# Editing a minibinder against a Bacillaceae head-tail adaptor protein

The target was a head-tail adaptor protein from Bacillaceae, with this sequence: MMYLRQGKSSVEIGELRTKIDICVEGTEIDRKNGIQKTVYNSILTTRAKVIGESGKAFLGADRELHQVRKRVFLRKRRNLQLTEKHFIRLEDGYVYKIYSLNEYDVMFNELLLQRIEQ

The starting binder, of 74 residues, was: SRMERLLRRMKRLARRYPSPVIDDLLQDFELLLRKGSERDLRDRAREFRADVREARAALGDPDDADDADDEDDQ

A model of the two together, with the target as the first chain:
């Protein structure tokens, strides 16, 4: 009896439960001291599947920093094509840089995220 | 049916409080009606109501539409 292994985990709409913000980088003036600061402004809030991959699974080149990484799945949108100029804010309040953007299937994109220092 | 009535109510609310996240939840709900689990349907409806409530509060609108909800499926 032959058993065919399905090595792909599928992503389904029901798994997109975590609210995320897709952000763009901007600048604002800090009211305390008048100095420009970098801010990340949400342009779209949507739901995604978020998988944490911090620690051992992400061996970065910079071992001096605590690298927190996430793997995120979200639906494709015709009106918004994600690029490396976009950032993701997660429910933890932190902003993440997109260091890899891949098509997962016809409905979903896969993002690999790395938390940025603020 | 009960789900069709809920969908009509959700469409009405999405028109009154348009946003990408509310539109996404409506779209997900419609897809799940065709082939999703009842648990996923209830979860999406609950999330939809929560996001509408947030939008209503941000605009300063009263909460009167939620008082007519006879299907309190949390």

The target's site comprised helical I13 and G14, strand residues R17, K19, I43 to R47 and R75, and loop residues E12, L16, R77 and M107. Every binding outcome, like every structure, was computed rather than measured. Each mutant was made from the template, the best binder so far.

## V21→N and D51→A

The starting binder had no reliable placement, leaving the contacts of V21 (helix 2) and D51 (helix 3) unknown. In this mutant, predicted binding was stronger, and it became the template. N21 hydrogen-bonded to the backbone of target T45, while A51 made no lasting contact. The bond may have helped, but neither edit was tested alone.

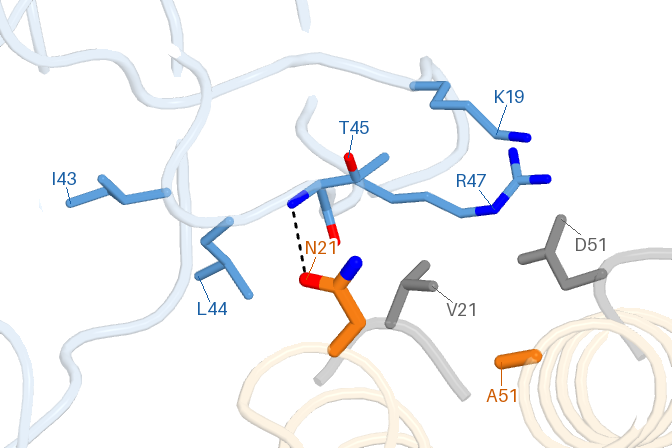
V21→N and D51→A near target K19, T45 and R47, with old side chains gray, new ones orange and target residues blue. These views use one predicted model apiece and draw its polar contacts as dashes; a bond that most other predictions lack is treated as absent in the text.

## L31→F and D40→T

L31 (helix 2) lay against target I13 and M107, and D40 (helix 3) formed a salt bridge with target R17. Against the template, the mutant lost heavily on predicted affinity. It could not be placed reliably, perhaps because of the bulkier ring or the missing charge.

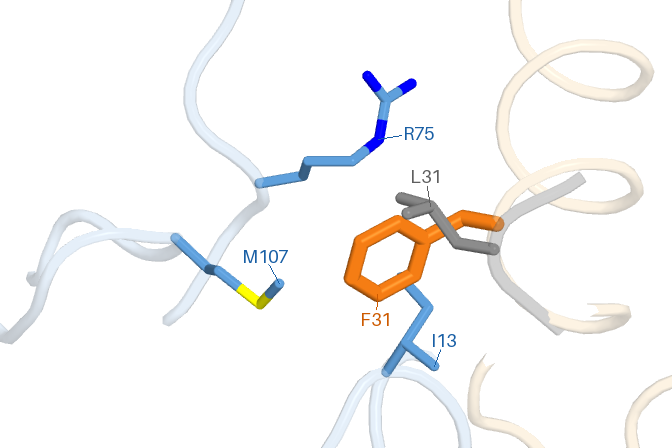
L31→F beside target I13, R75 and M107.

## D24→S and L31→I

D24 (helix 2) touched target L44, hydrogen-bonded to target T46 and formed salt bridges with target R75 and R77; L31 met target I13 and M107. Adopting both edits brought a large predicted loss of binding. The pose became uncertain, possibly because serine cannot form salt bridges.

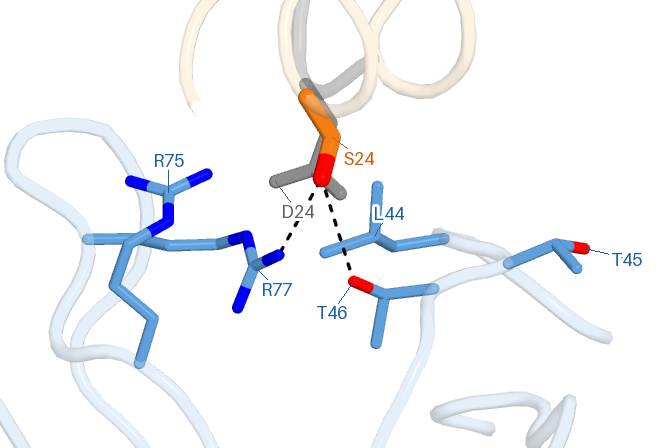
D24→S beside target T46, R75 and R77.

## D24→F and E47→Q

D24 paired with target R75 and R77, and E47 (helix 3) with target R47. The computed verdict was a severely impaired binder. No dependable pose emerged, plausibly because both acids facing these arginines were gone.

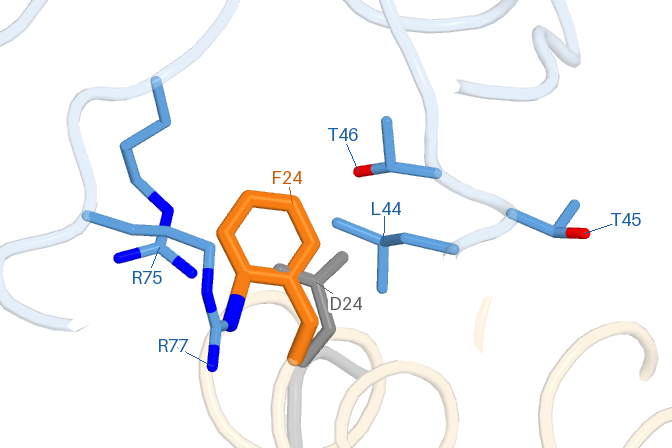
D24→F near target L44, R75 and R77.

## K35→N and D40→E

K35, in a loop, rested on target E12, while D40 paired with target R17. Relative to the template, the edits lowered predicted affinity. N35 made no stable contact, E40 touched target G14 without the salt bridge, and binder L31 gained contact with target R75. Glutamate's extra length may have misplaced the charge.

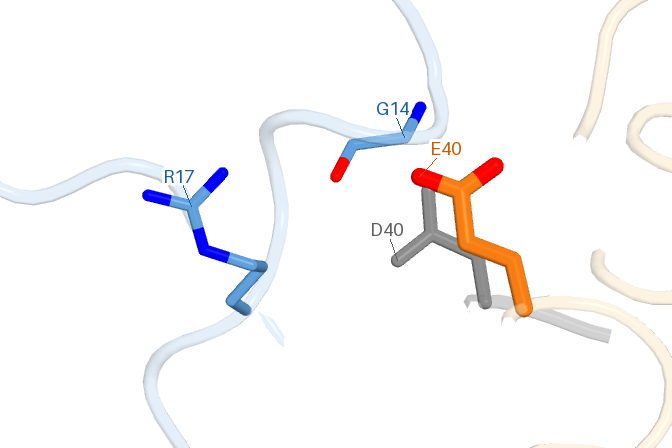
D40→E beside target G14 and R17.

## N21→Y and L32→V

N21 bonded to the backbone of target T45, and L32 (helix 2) leaned on target I13. Modelled binding was far weaker than in the template. Placement was unreliable; tyrosine may have been too large for the backbone bond, or valine too short for the nonpolar contact.

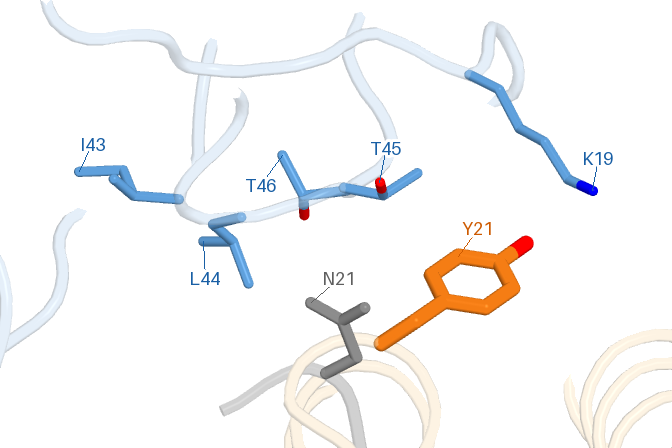
N21→Y near target K19, I43 and T45.

## D24→Q and L32→D

D24 engaged target R75 and R77, and L32 touched target I13. The mutant lost badly to the template on predicted affinity. Its pose was unresolved, conceivably because charge was removed beside arginines and introduced beside a hydrophobic residue.

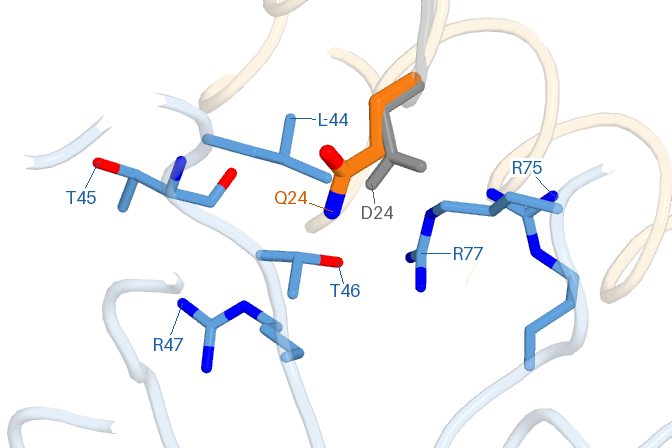
D24→Q, laid onto the template's pose, near target T46, R75 and R77.

## D28→Q and L32→N

D28 (helix 2) formed a salt bridge with target R75, and L32 sat against target I13. Taking on these edits would be expected to cost much of the binding. No trustworthy pose remained; neutral, polar amides probably replace neither an ion pair nor a hydrophobic contact well.

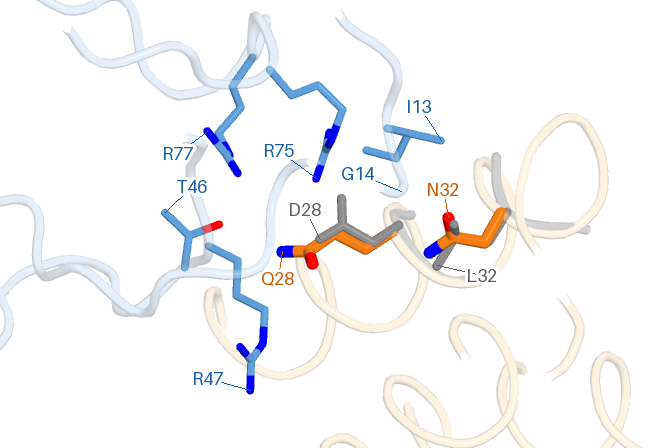
D28→Q and L32→N, overlaid on the template's pose, near target I13 and R75.

## D24→R and Q27→T

D24 paired with target R75 and R77, and Q27 (helix 2) hydrogen-bonded to the former. The prediction was a greatly impaired binder. It had no settled placement, and repulsion between the new arginine and the target's arginines was a likely contributor.

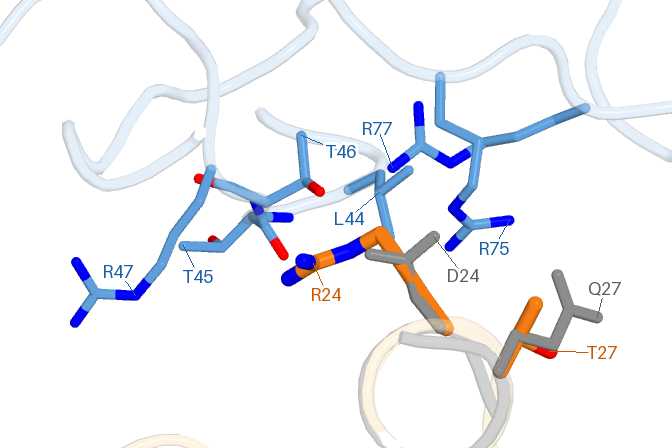
D24→R and Q27→T, laid onto the template's pose, near target R75 and R77.

## L32→W and K35→V

L32 and K35 contacted target I13 and E12, respectively. With the template as baseline, predicted affinity fell sharply. The pose was uncertain, and tryptophan may have been too bulky for leucine's place.

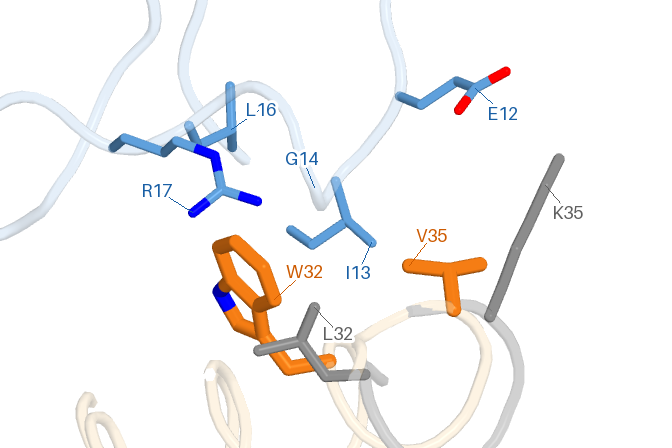
L32→W and K35→V near target E12, I13 and R17.

## L32→W and K35→H

These edits replaced the same neighbours of target I13 and E12. Predicted binding was weaker than in the template. Placement again failed, but the milder loss suggested that, alongside W32, histidine suited position 35 better than valine.

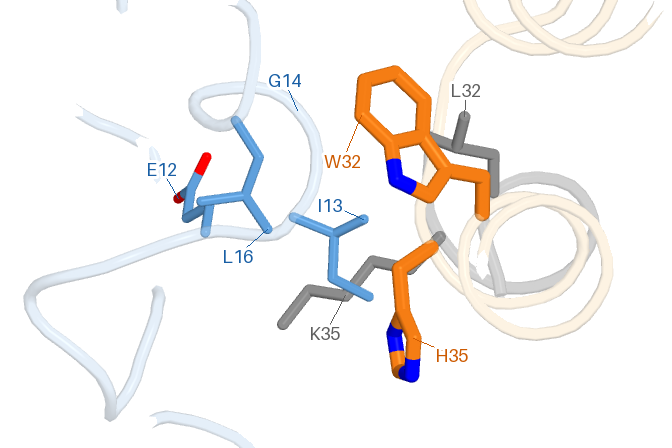
L32→W and K35→H near target E12 and I13.

## L32→F and R44→F

L32 touched target I13. R44 (helix 3) hydrogen-bonded to the backbone of target L16 and lay against target R47 despite their like charges. The mutant trailed the template widely in predicted affinity. It lacked a credible pose; phenylalanine cannot supply arginine's hydrogen bond and may have crowded position 32.

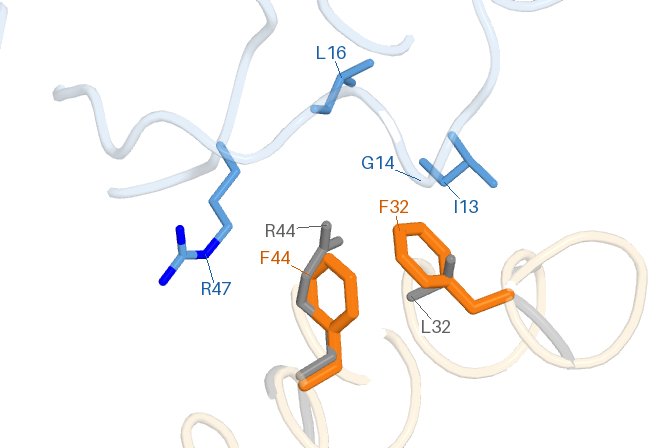
R44→F and L32→F, overlaid on the template's pose, near target I13, L16 and R47.

## L31→K and R44→K

L31 contacted target I13 and M107, while R44 reached the backbone of target L16. The edits brought a large computed loss of binding. The pose was doubtful, perhaps because lysine put charge on a nonpolar patch at 31 or lacked arginine's reach at 44.

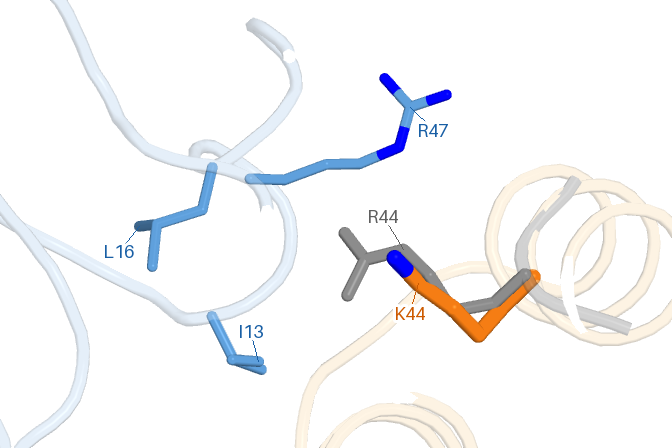
R44→K, laid onto the template's pose, near target I13, L16 and R47.

## D24→N and E47→R

D24 bridged target R75 and R77, and E47 paired with target R47. The modelled verdict was a much poorer binder. No reliable pose was found. Asparagine kept aspartate's shape without its charge, and the added arginine probably repelled target R47.

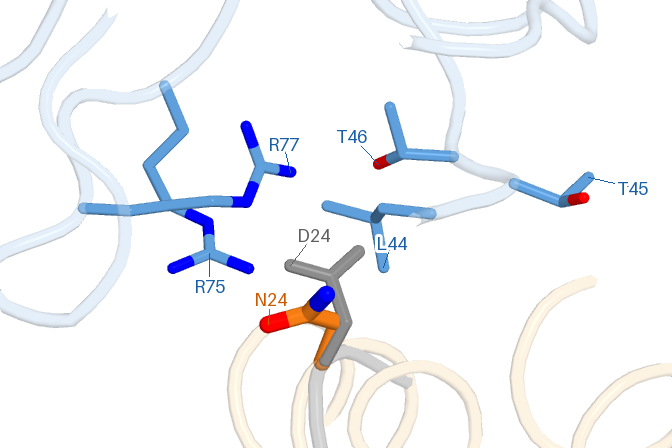
D24→N, overlaid on the template's pose, near target T46, R75 and R77.

## Q27→E and E47→D

Q27 hydrogen-bonded to target R75, and E47 formed a salt bridge with target R47. The edits raised predicted affinity above the template's, and both were carried forward. E27 now formed a salt bridge with target R75, and D47 with both target K19 and R47. Better charge pairing, from either edit or both, probably outweighed two side effects: binder K35 left target E12, and binder R39 approached the like-charged target R17.

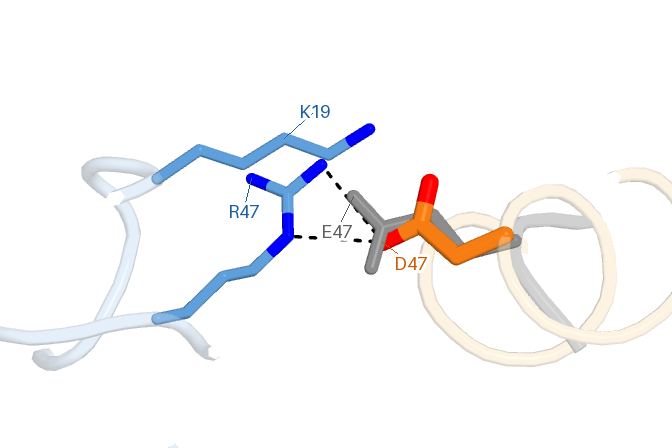
E47→D beside target K19 and R47.

## K11→R and L25→P

Neither K11 (helix 1) nor L25 (helix 2) touched the target steadily. Predicted binding was stronger than in the template, which this mutant replaced. The new residues also made no lasting contact, although binder D28 now rested on target I13. Proline usually disturbs helices and might have shifted this one, but the contacts did not clearly explain the gain.

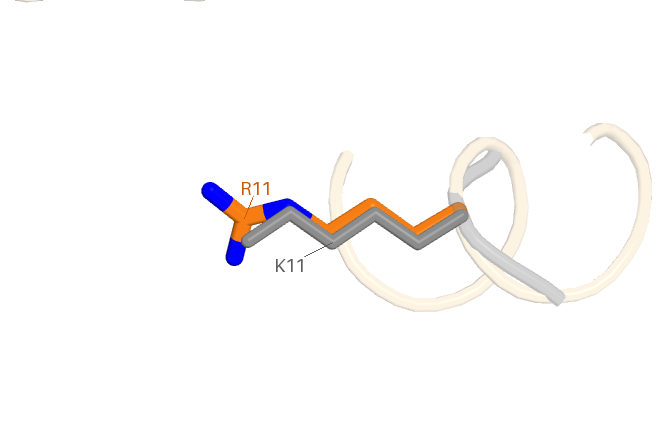
K11→R, with no target residue close enough to draw.

## D24→E and R44→H

Besides its side-chain contacts, D24 bonded through its backbone to target R75; R44 by now bonded to the backbones of target I13 and L16. Against the template, the mutant lost heavily on predicted affinity. E24 kept the salt bridges but not the backbone bond, and H44 merely touched target R47. Binder D28 left target I13, while binder D43 paired with target R17. The lost hydrogen bonds were a plausible cause.

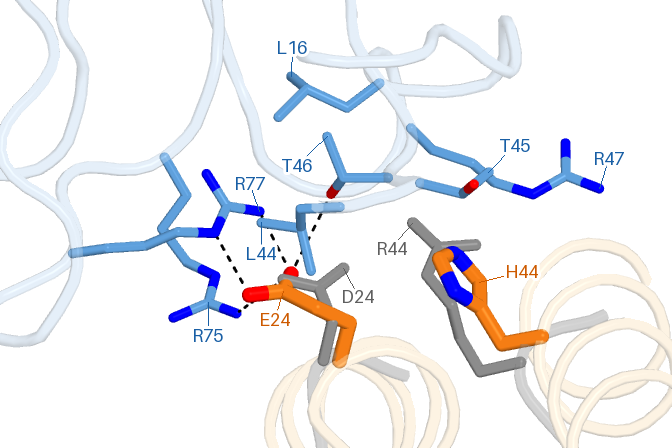
D24→E and R44→H near target L16, R47, R75 and R77.

## N21→T and D40→W

N21 bonded to the backbone of target T45, and D40 contacted target G14 and R17. Adopting these edits would be expected to weaken binding greatly. T21 only grazed target L44 and T45, and W40 lay against target G14 and R17 without a salt bridge. Binder D43 paired with that arginine instead, apparently without making up for the lost polar bonds.

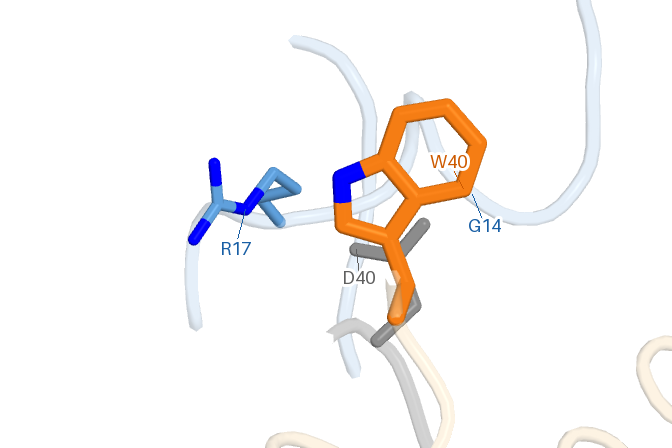
D40→W beside target G14 and R17.

## The design carrying K11→R, V21→N, L25→P, Q27→E, E47→D and D51→A

The best design was the template established by K11→R and L25→P. It had a confidently modelled interface and far better predicted binding than the start. Its sequence was: SRMERLLRRMRRLARRYPSPNIDDPLEDFELLLRKGSERDLRDRARDFRAAVREARAALGDPDDADDADDEDDQ

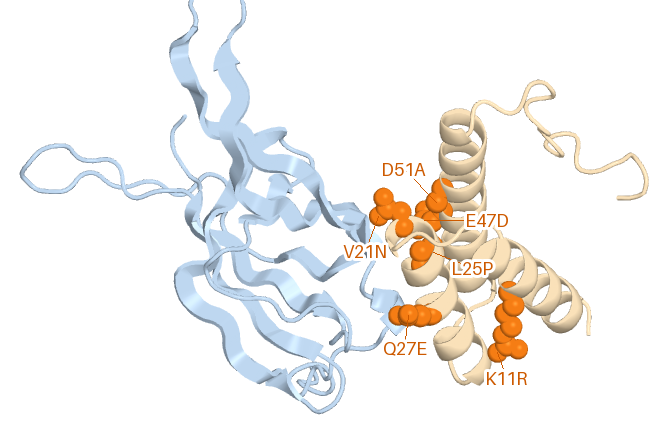
The final complex, with the target pale blue, the binder pale orange and side chains that differ from the start as orange spheres.

The predictions favored an acidic face on helices 2 and 3, matched to the target's basic residues: D24 for target R75 and R77, E27 and D28 for target R75, D40 for target R17, and D47 for target K19 and R47. They also favored side chains that hydrogen-bond to the target's backbone, N21 at target T45 and R44 at target I13 and L16, and leucines at 31 and 32 against target M107 and I13.

Mutants that neutralized or reversed these acids, lengthened D24 or D40, replaced N21 or R44, or changed the leucines' shape or polarity were all disfavored. Because edits came in pairs, these preferences for individual positions remained inferences.